Editing a minibinder against a Christiangramia S9 family peptidase

The target is an S9 family peptidase from Christiangramia.

Target sequence: MKNPFSINFKIISEIRHGSAYNIANLIIEEDFPFQIKSNDSWQDKYSWSPNKDGLVLIKWDIKEAQPRFKIYTFDLKNEKLDISDQINGCCHKIKIRNDLTSNYEVYTLINEKEFGFKSGENKTGNNNG

Starting binder sequence: PPLTFEELRGMLQVVLAAMDEVENDGEMDPEQRRADMEELEGQMYSLEMFMVHAAYRNIEANQ

A model of the two together, with the target as the first chain:
């Protein structure tokens, strides 16, 4: 089954060849049904749900002295966009499931003086019920 | 003062070279190789994280 839309990136800050943390502009087809600012600071990663009804993009939200990001979850079937709260650190891995929940791994401060990986789960807004 | 993107990139290249040396050392004990790679990988990710912040400062300064 093919993805409904092509997701491409134009790297604007290459951290390293093969890095999980590059900064990019998003290149997406004009008929994409959501309004987002493509010419912004995106991470060059994405995930499609197995049923292709869900898409996750990662947007950098860097403020002050450390990287932060937000998880953009697109529900193509219901035409809904959910944007997570700010997450400190760098998104290392993310995978969206058919229920639009995403499991992610973030490189971040794990105590007062040590960096490392944490696992997290992003749930989009529950249906009222 | 905060390190520049180029300074961090230089430090990253040193870490990457060290990782190549560990990976290519056929005489190293496998457990020691694993431990050394984990430590170097941690250094690599920390530098990459700082580079993301430095890159963002450069983008904001030009916008």
């Amino acid at each position: 089954m093919k993805n409904p839309f092509s997701i491409n990136f134009k790297i604007i800050s290459e951290i390293r060849h093969g890095s999980a943390y590059n900064i990019a502009n998003l290149i997406i087809e004009e008929d994409f049904p959501f309004q987002i600012k493509s010419n912004d600071s995106w991470q060059d990663k994405y995930s499609w749900s197995p049923n292709k009804d869900g898409l996750v993009l990662i947007k950098w939200d860097i403020k002050e002295a450390q990287p932060r990001f937000k998880i953009y979850t697109f529900d193509l079937k219901n035409e809904k966009l959910d944007i997570s709260d700010q997450i400190n650190g760098c998104c290392h891995k993310i995978k969206i499931r058919n229920d639009l929940t995403s499991n992610y791994e973030v490189y971040t401060l794990i105590n007062e003086k040590e960096f490392g990986f944490k696992s997290g789960e992003n749930k989009t807004g529950n249906n009222n019920g | 003062p905060p390190l520049t993107f180029e300074e961090l990139r230089g430090m990253l290249q040193v870490v990457l070279a060290a990782m190549d040396e560990v990976e290519n050392d056929g005489e190293m004990d496998p457990e020691q190789r694993r431990a050394d790679m984990e430590e170097l990988e941690g250094q690599m990710y920390s530098l990459e994280m700082f580079m993301v912040h430095a890159a963002y400062r450069n983008i904001e300064a030009n916008q």

Every structure and binding effect described here is predicted by computation rather than measured.

The first variant changes binder methionine 49 to tyrosine, and predicted binding is stronger. From the binder's second helix, Met49 lies against the target's Pro67, Cys90, Tyr107 and Phe115. Tyrosine gives up Cys90 but keeps the rest, and its flat ring plausibly suits these ring-shaped neighbours better than a flexible chain does. Other contacts shift too, with binder Arg9 gaining a hydrogen bond to the backbone of target Glu14, so the benefit may not be wholly local. This variant becomes the parent sequence, the base for further edits.

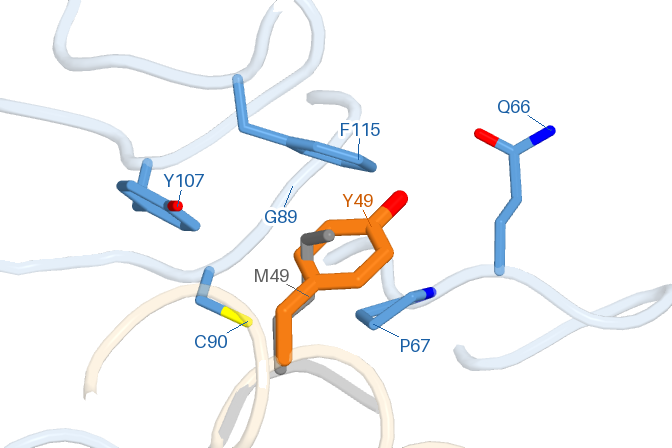
Methionine 49 to tyrosine near target Pro67, Cys90, Tyr107 and Phe115, with the old side chain gray, the new one orange and target residues blue. Only one of the repeated predictions is pictured each time, with dashes for its possible hydrogen bonds; the text counts only contacts that most of the models share.

Changing glutamate 48 to proline puts the variant far behind in the prediction. Glu48, also in the second helix, forms a salt bridge with target Arg16, hydrogen-bonds to Ser19 and rests against Ile15 and Tyr21. With proline, no reliable bound arrangement emerges. Proline lacks both the charge and the backbone NH that a helix needs, and either loss could matter.

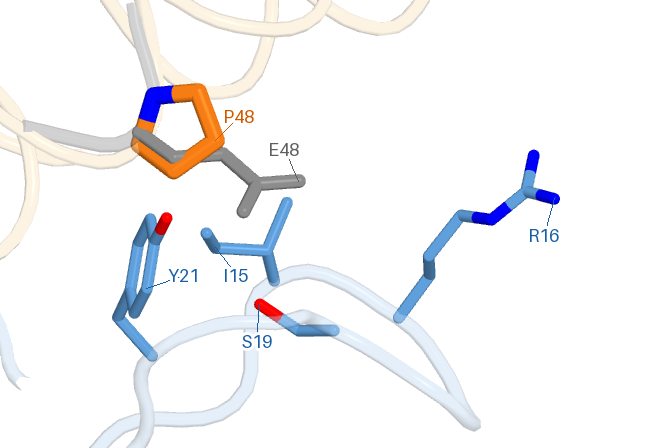
Glutamate 48 to proline, beside target Ile15, Arg16, Ser19 and Tyr21.

With tyrosine 49 changed to proline, predicted binding is much weaker. The ring that meets target Pro67, Tyr107 and Phe115 is gone, and the binder cannot be placed with confidence. Proline probably disturbs the helix as well as leaving this patch uncovered.

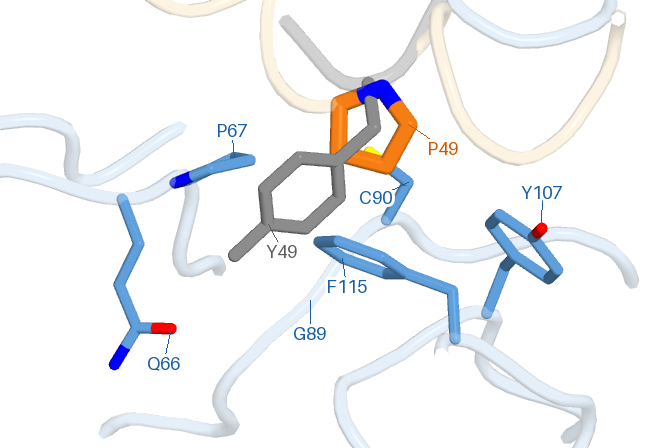
Tyrosine 49 to proline, near target Pro67, Tyr107 and Phe115.

Changing tyrosine 49 to tryptophan leaves predicted binding about the same. The larger ring keeps tyrosine's partners and also reaches target Gln66, Cys90 and Leu109. The site appears to accept either aromatic residue, but touching more of the target brings no clear benefit, and Tyr49 stays.

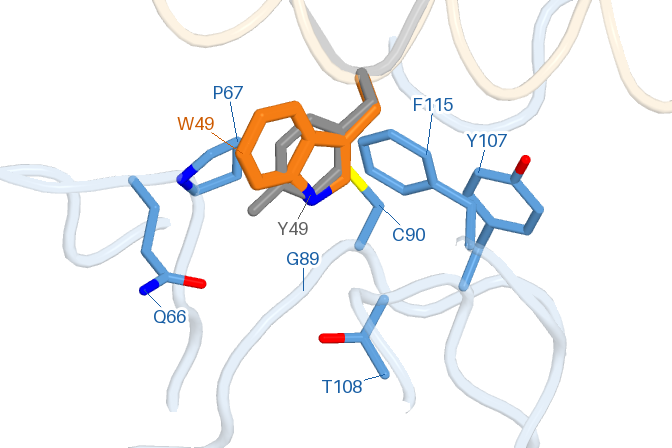
Tyrosine 49 to tryptophan, among target Gln66, Pro67, Cys90, Tyr107 and Phe115.

The variant changing serine 46 to tyrosine comes out ahead in the prediction. Ser46, about a helical turn before Tyr49, makes a backbone hydrogen bond to target Tyr107. Tyrosine preserves that bond and lays its ring against Phe115. The added aromatic contact likely explains the gain, which comes even though binder Arg9 loses its bond to target Glu14. The parent sequence now carries Tyr46 and Tyr49.

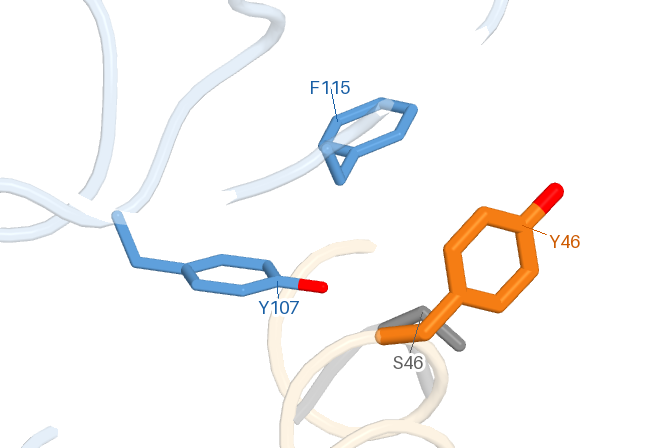
Serine 46 to tyrosine, beside target Tyr107 and Phe115.

Changing glutamate 60 to lysine makes no real difference to the prediction. Near the end of the second helix, Glu60 only grazes target Ile62, and lysine finds no lasting partner. The charge seems to matter little this far out, and the edit is not kept.

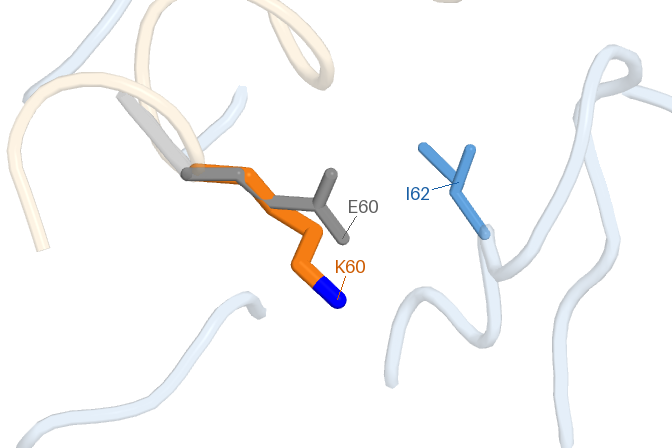
Glutamate 60 to lysine, with target Ile62.

Predicted binding is weaker when phenylalanine 50 changes to isoleucine. Phe50 leans on target Phe115, whereas isoleucine makes no consistent contact with the target. Both are hydrophobic, so the reach and shape of the ring are probably what count.

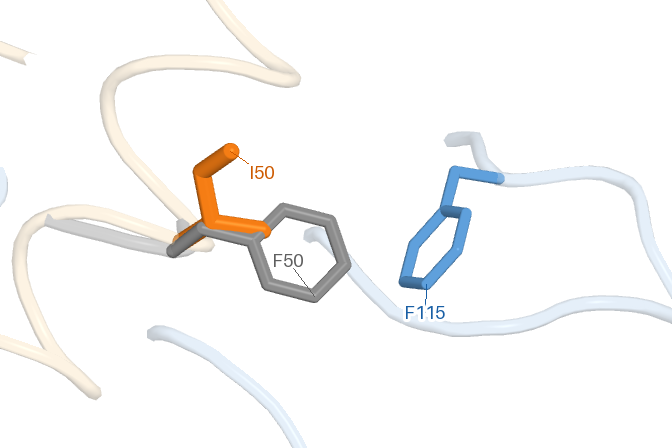
Phenylalanine 50 to isoleucine, with target Phe115.

Changing glutamate 48 to leucine leaves the variant far behind in the prediction. Leucine retains only the contact with target Tyr21, losing Ile15, the salt bridge to Arg16 and the hydrogen bond to Ser19. Binder Met44 also loses Arg16, and binder Val52 trades Ile15 for Tyr21. Leucine is comfortable in helices, which suggests that the missing polar interactions are the problem.

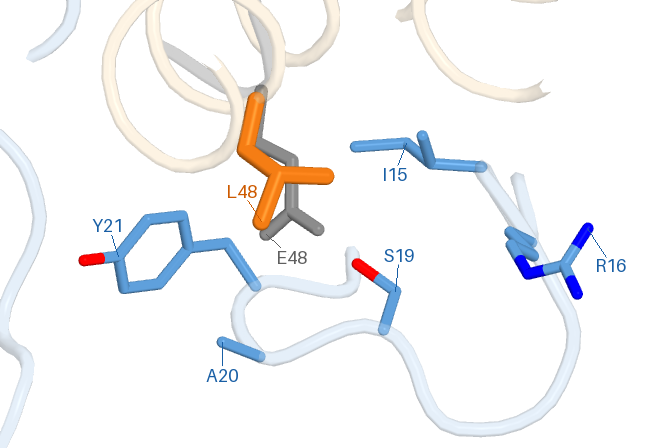
Glutamate 48 to leucine, near target Ile15, Arg16, Ser19 and Tyr21.

The variant changing glycine 42 to serine comes out about level in the prediction. Either residue, early in the binder's contact stretch on the second helix, just brushes target Tyr107. The added hydroxyl gains no evident partner, and the parent sequence keeps glycine.

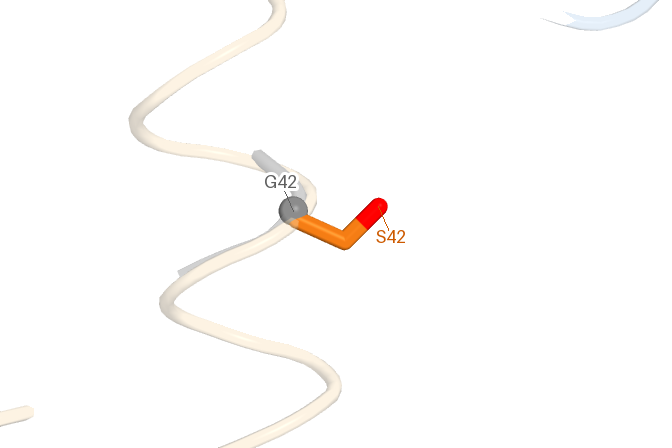
Glycine 42 to serine, with no target residue near enough to be drawn.

When glutamate 48 changes to tryptophan, predicted binding is far weaker. No dependable complex is found, so the new contacts cannot be read. A bulky neutral ring cannot form glutamate's salt bridge with target Arg16, and it may also crowd the site.

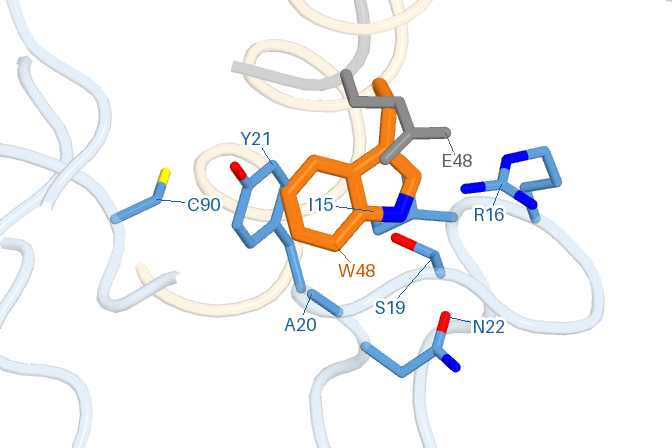
Glutamate 48 to tryptophan, laid onto the parent sequence's pose near target Ile15, Arg16, Ser19 and Tyr21.

Changing valine 52 to threonine puts the variant a long way behind in the prediction. Val52 sits among target Ile15, Trp60, Pro67 and Cys90, and with threonine the binder's placement becomes uncertain. The two side chains have nearly the same shape, but threonine has a hydroxyl in place of a methyl. Burying that polar group in hydrophobic surroundings is the likely cost.

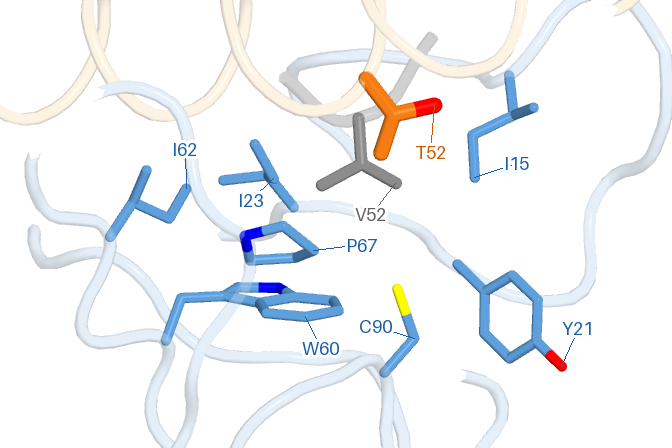
Valine 52 to threonine, among target Ile15, Trp60, Pro67 and Cys90.

With leucine 12 changed to phenylalanine, predicted binding is much weaker. Leu12, in the binder's first helix, touches target Arg16. Phenylalanine does too, although binder Met44 loses its own contact with that arginine. The larger ring may upset the local fit, but the contacts alone do not account for so large a drop.

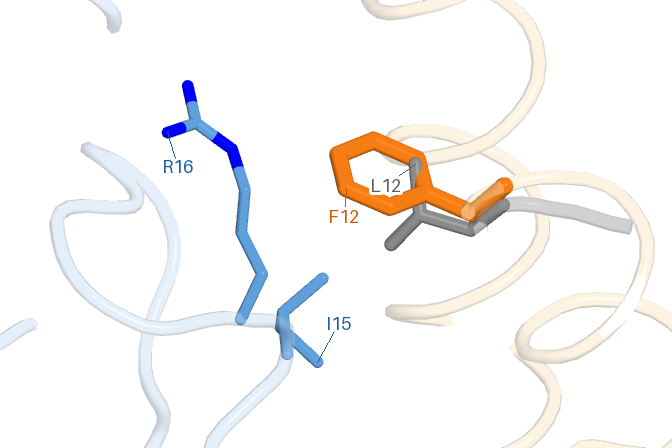
Leucine 12 to phenylalanine, beside target Ile15 and Arg16.

Changing glutamate 48 to aspartate brings the variant out behind in the prediction, though by less than the earlier edits here. Aspartate keeps the salt bridge to target Arg16 and the contacts with Ile15 and Tyr21, but loses the hydrogen bond to Ser19. Being one carbon shorter, it apparently cannot serve both polar partners.

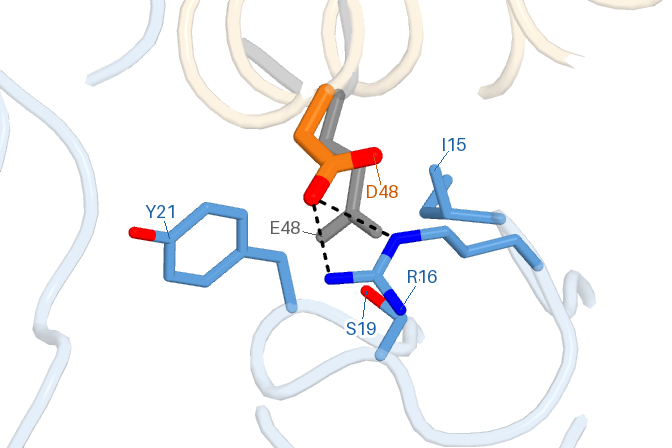
Glutamate 48 to aspartate, near target Ile15, Arg16, Ser19 and Tyr21.

Predicted binding is far weaker after glutamate 48 changes to glutamine. Glutamine has almost the same size and shape but no charge. Of glutamate's target partners it keeps only Tyr21, and binder Met44 again loses target Arg16. Set beside the milder result for aspartate, this suggests that negative charge matters more here than exact length.

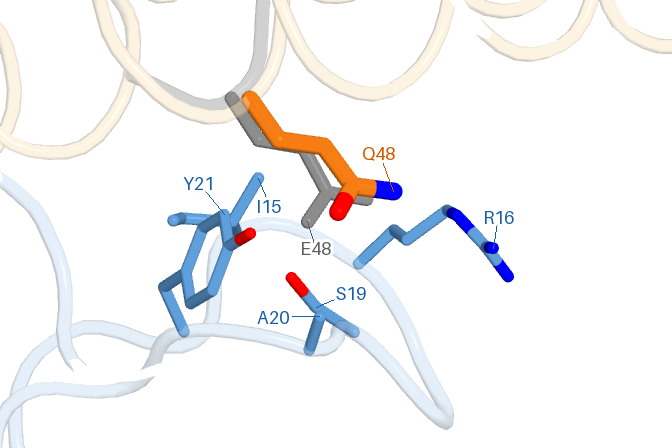
Glutamate 48 to glutamine, near target Ile15, Arg16, Ser19 and Tyr21.

The variant changing glutamate 48 to arginine falls far behind in the prediction and yields no trustworthy bound structure. A positive side chain now replaces the acid that pairs with target Arg16, presumably turning attraction into repulsion.

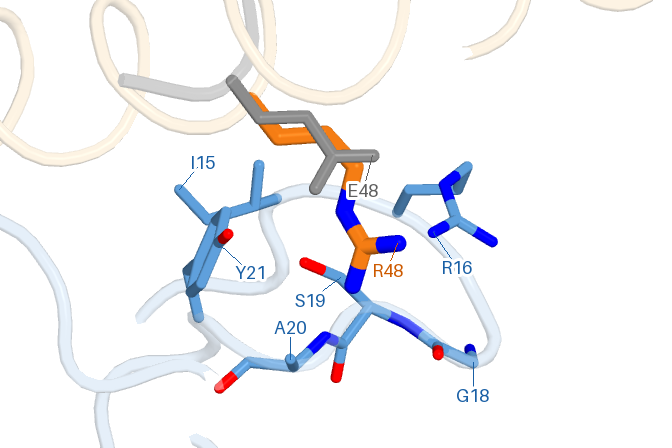
Glutamate 48 to arginine, laid onto the parent sequence's pose near target Ile15, Arg16, Ser19 and Tyr21.

Changing histidine 53 to alanine makes predicted binding stronger. His53, in the second helix, hydrogen-bonds to the backbone of target Ala65 and lies along Ala65, Gln66 and Pro67. Alanine keeps only the contact with Pro67, so the contacts do not explain the gain. Alanine may stabilise the helix or sit more easily against this target loop. The edit is kept.

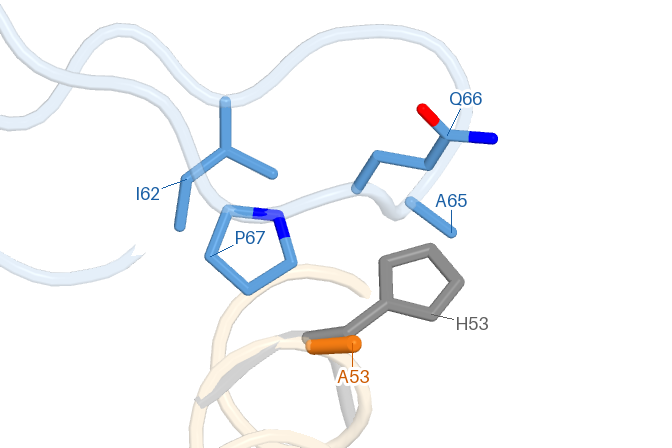
Histidine 53 to alanine, near target Ile62, Ala65, Gln66 and Pro67.

The best design overall combines serine 46 to tyrosine, methionine 49 to tyrosine and histidine 53 to alanine. It comes out far ahead of the starting binder in the prediction, with a confidently modelled interface.

Final binder sequence: PPLTFEELRGMLQVVLAAMDEVENDGEMDPEQRRADMEELEGQMYYLEYFMVAAAYRNIEANQ

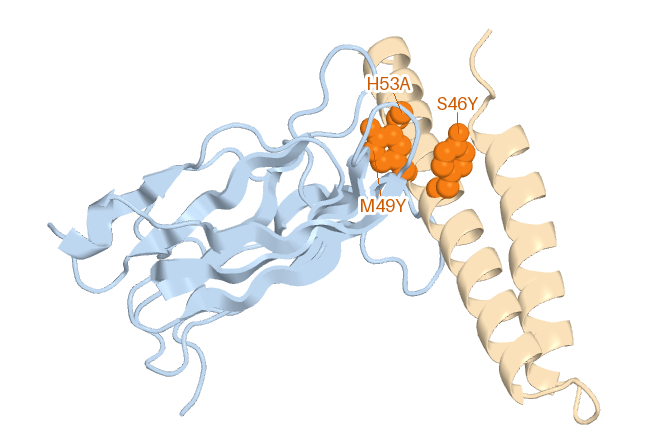
The whole final complex, with the target pale blue, the binder pale orange and the side chains that differ from the start as orange spheres.

Against this target, the predictions favor a binder whose second helix carries most of the interface. Position 48 is best as glutamate, pairing with target Arg16 and Ser19, and position 52 as nonpolar valine, facing target Ile15, Trp60 and Pro67. Aromatic side chains suit the target's Tyr107 and Phe115 patch: tyrosine at 46, tyrosine or tryptophan at 49, and phenylalanine at 50. Binder Tyr45 adds contacts with target Tyr21, His92, Tyr107 and Phe117, although its importance is untested. Small alanine is favored over histidine at 53, while the edits tried at 42 and 60 matter little.

The predictions argue against shortening, neutralising or reversing the acid at 48, and against proline at 48 or 49. They also disfavor a hydroxyl at 52, isoleucine at 50, and phenylalanine in place of the first helix's Leu12, which sits next to target Arg16.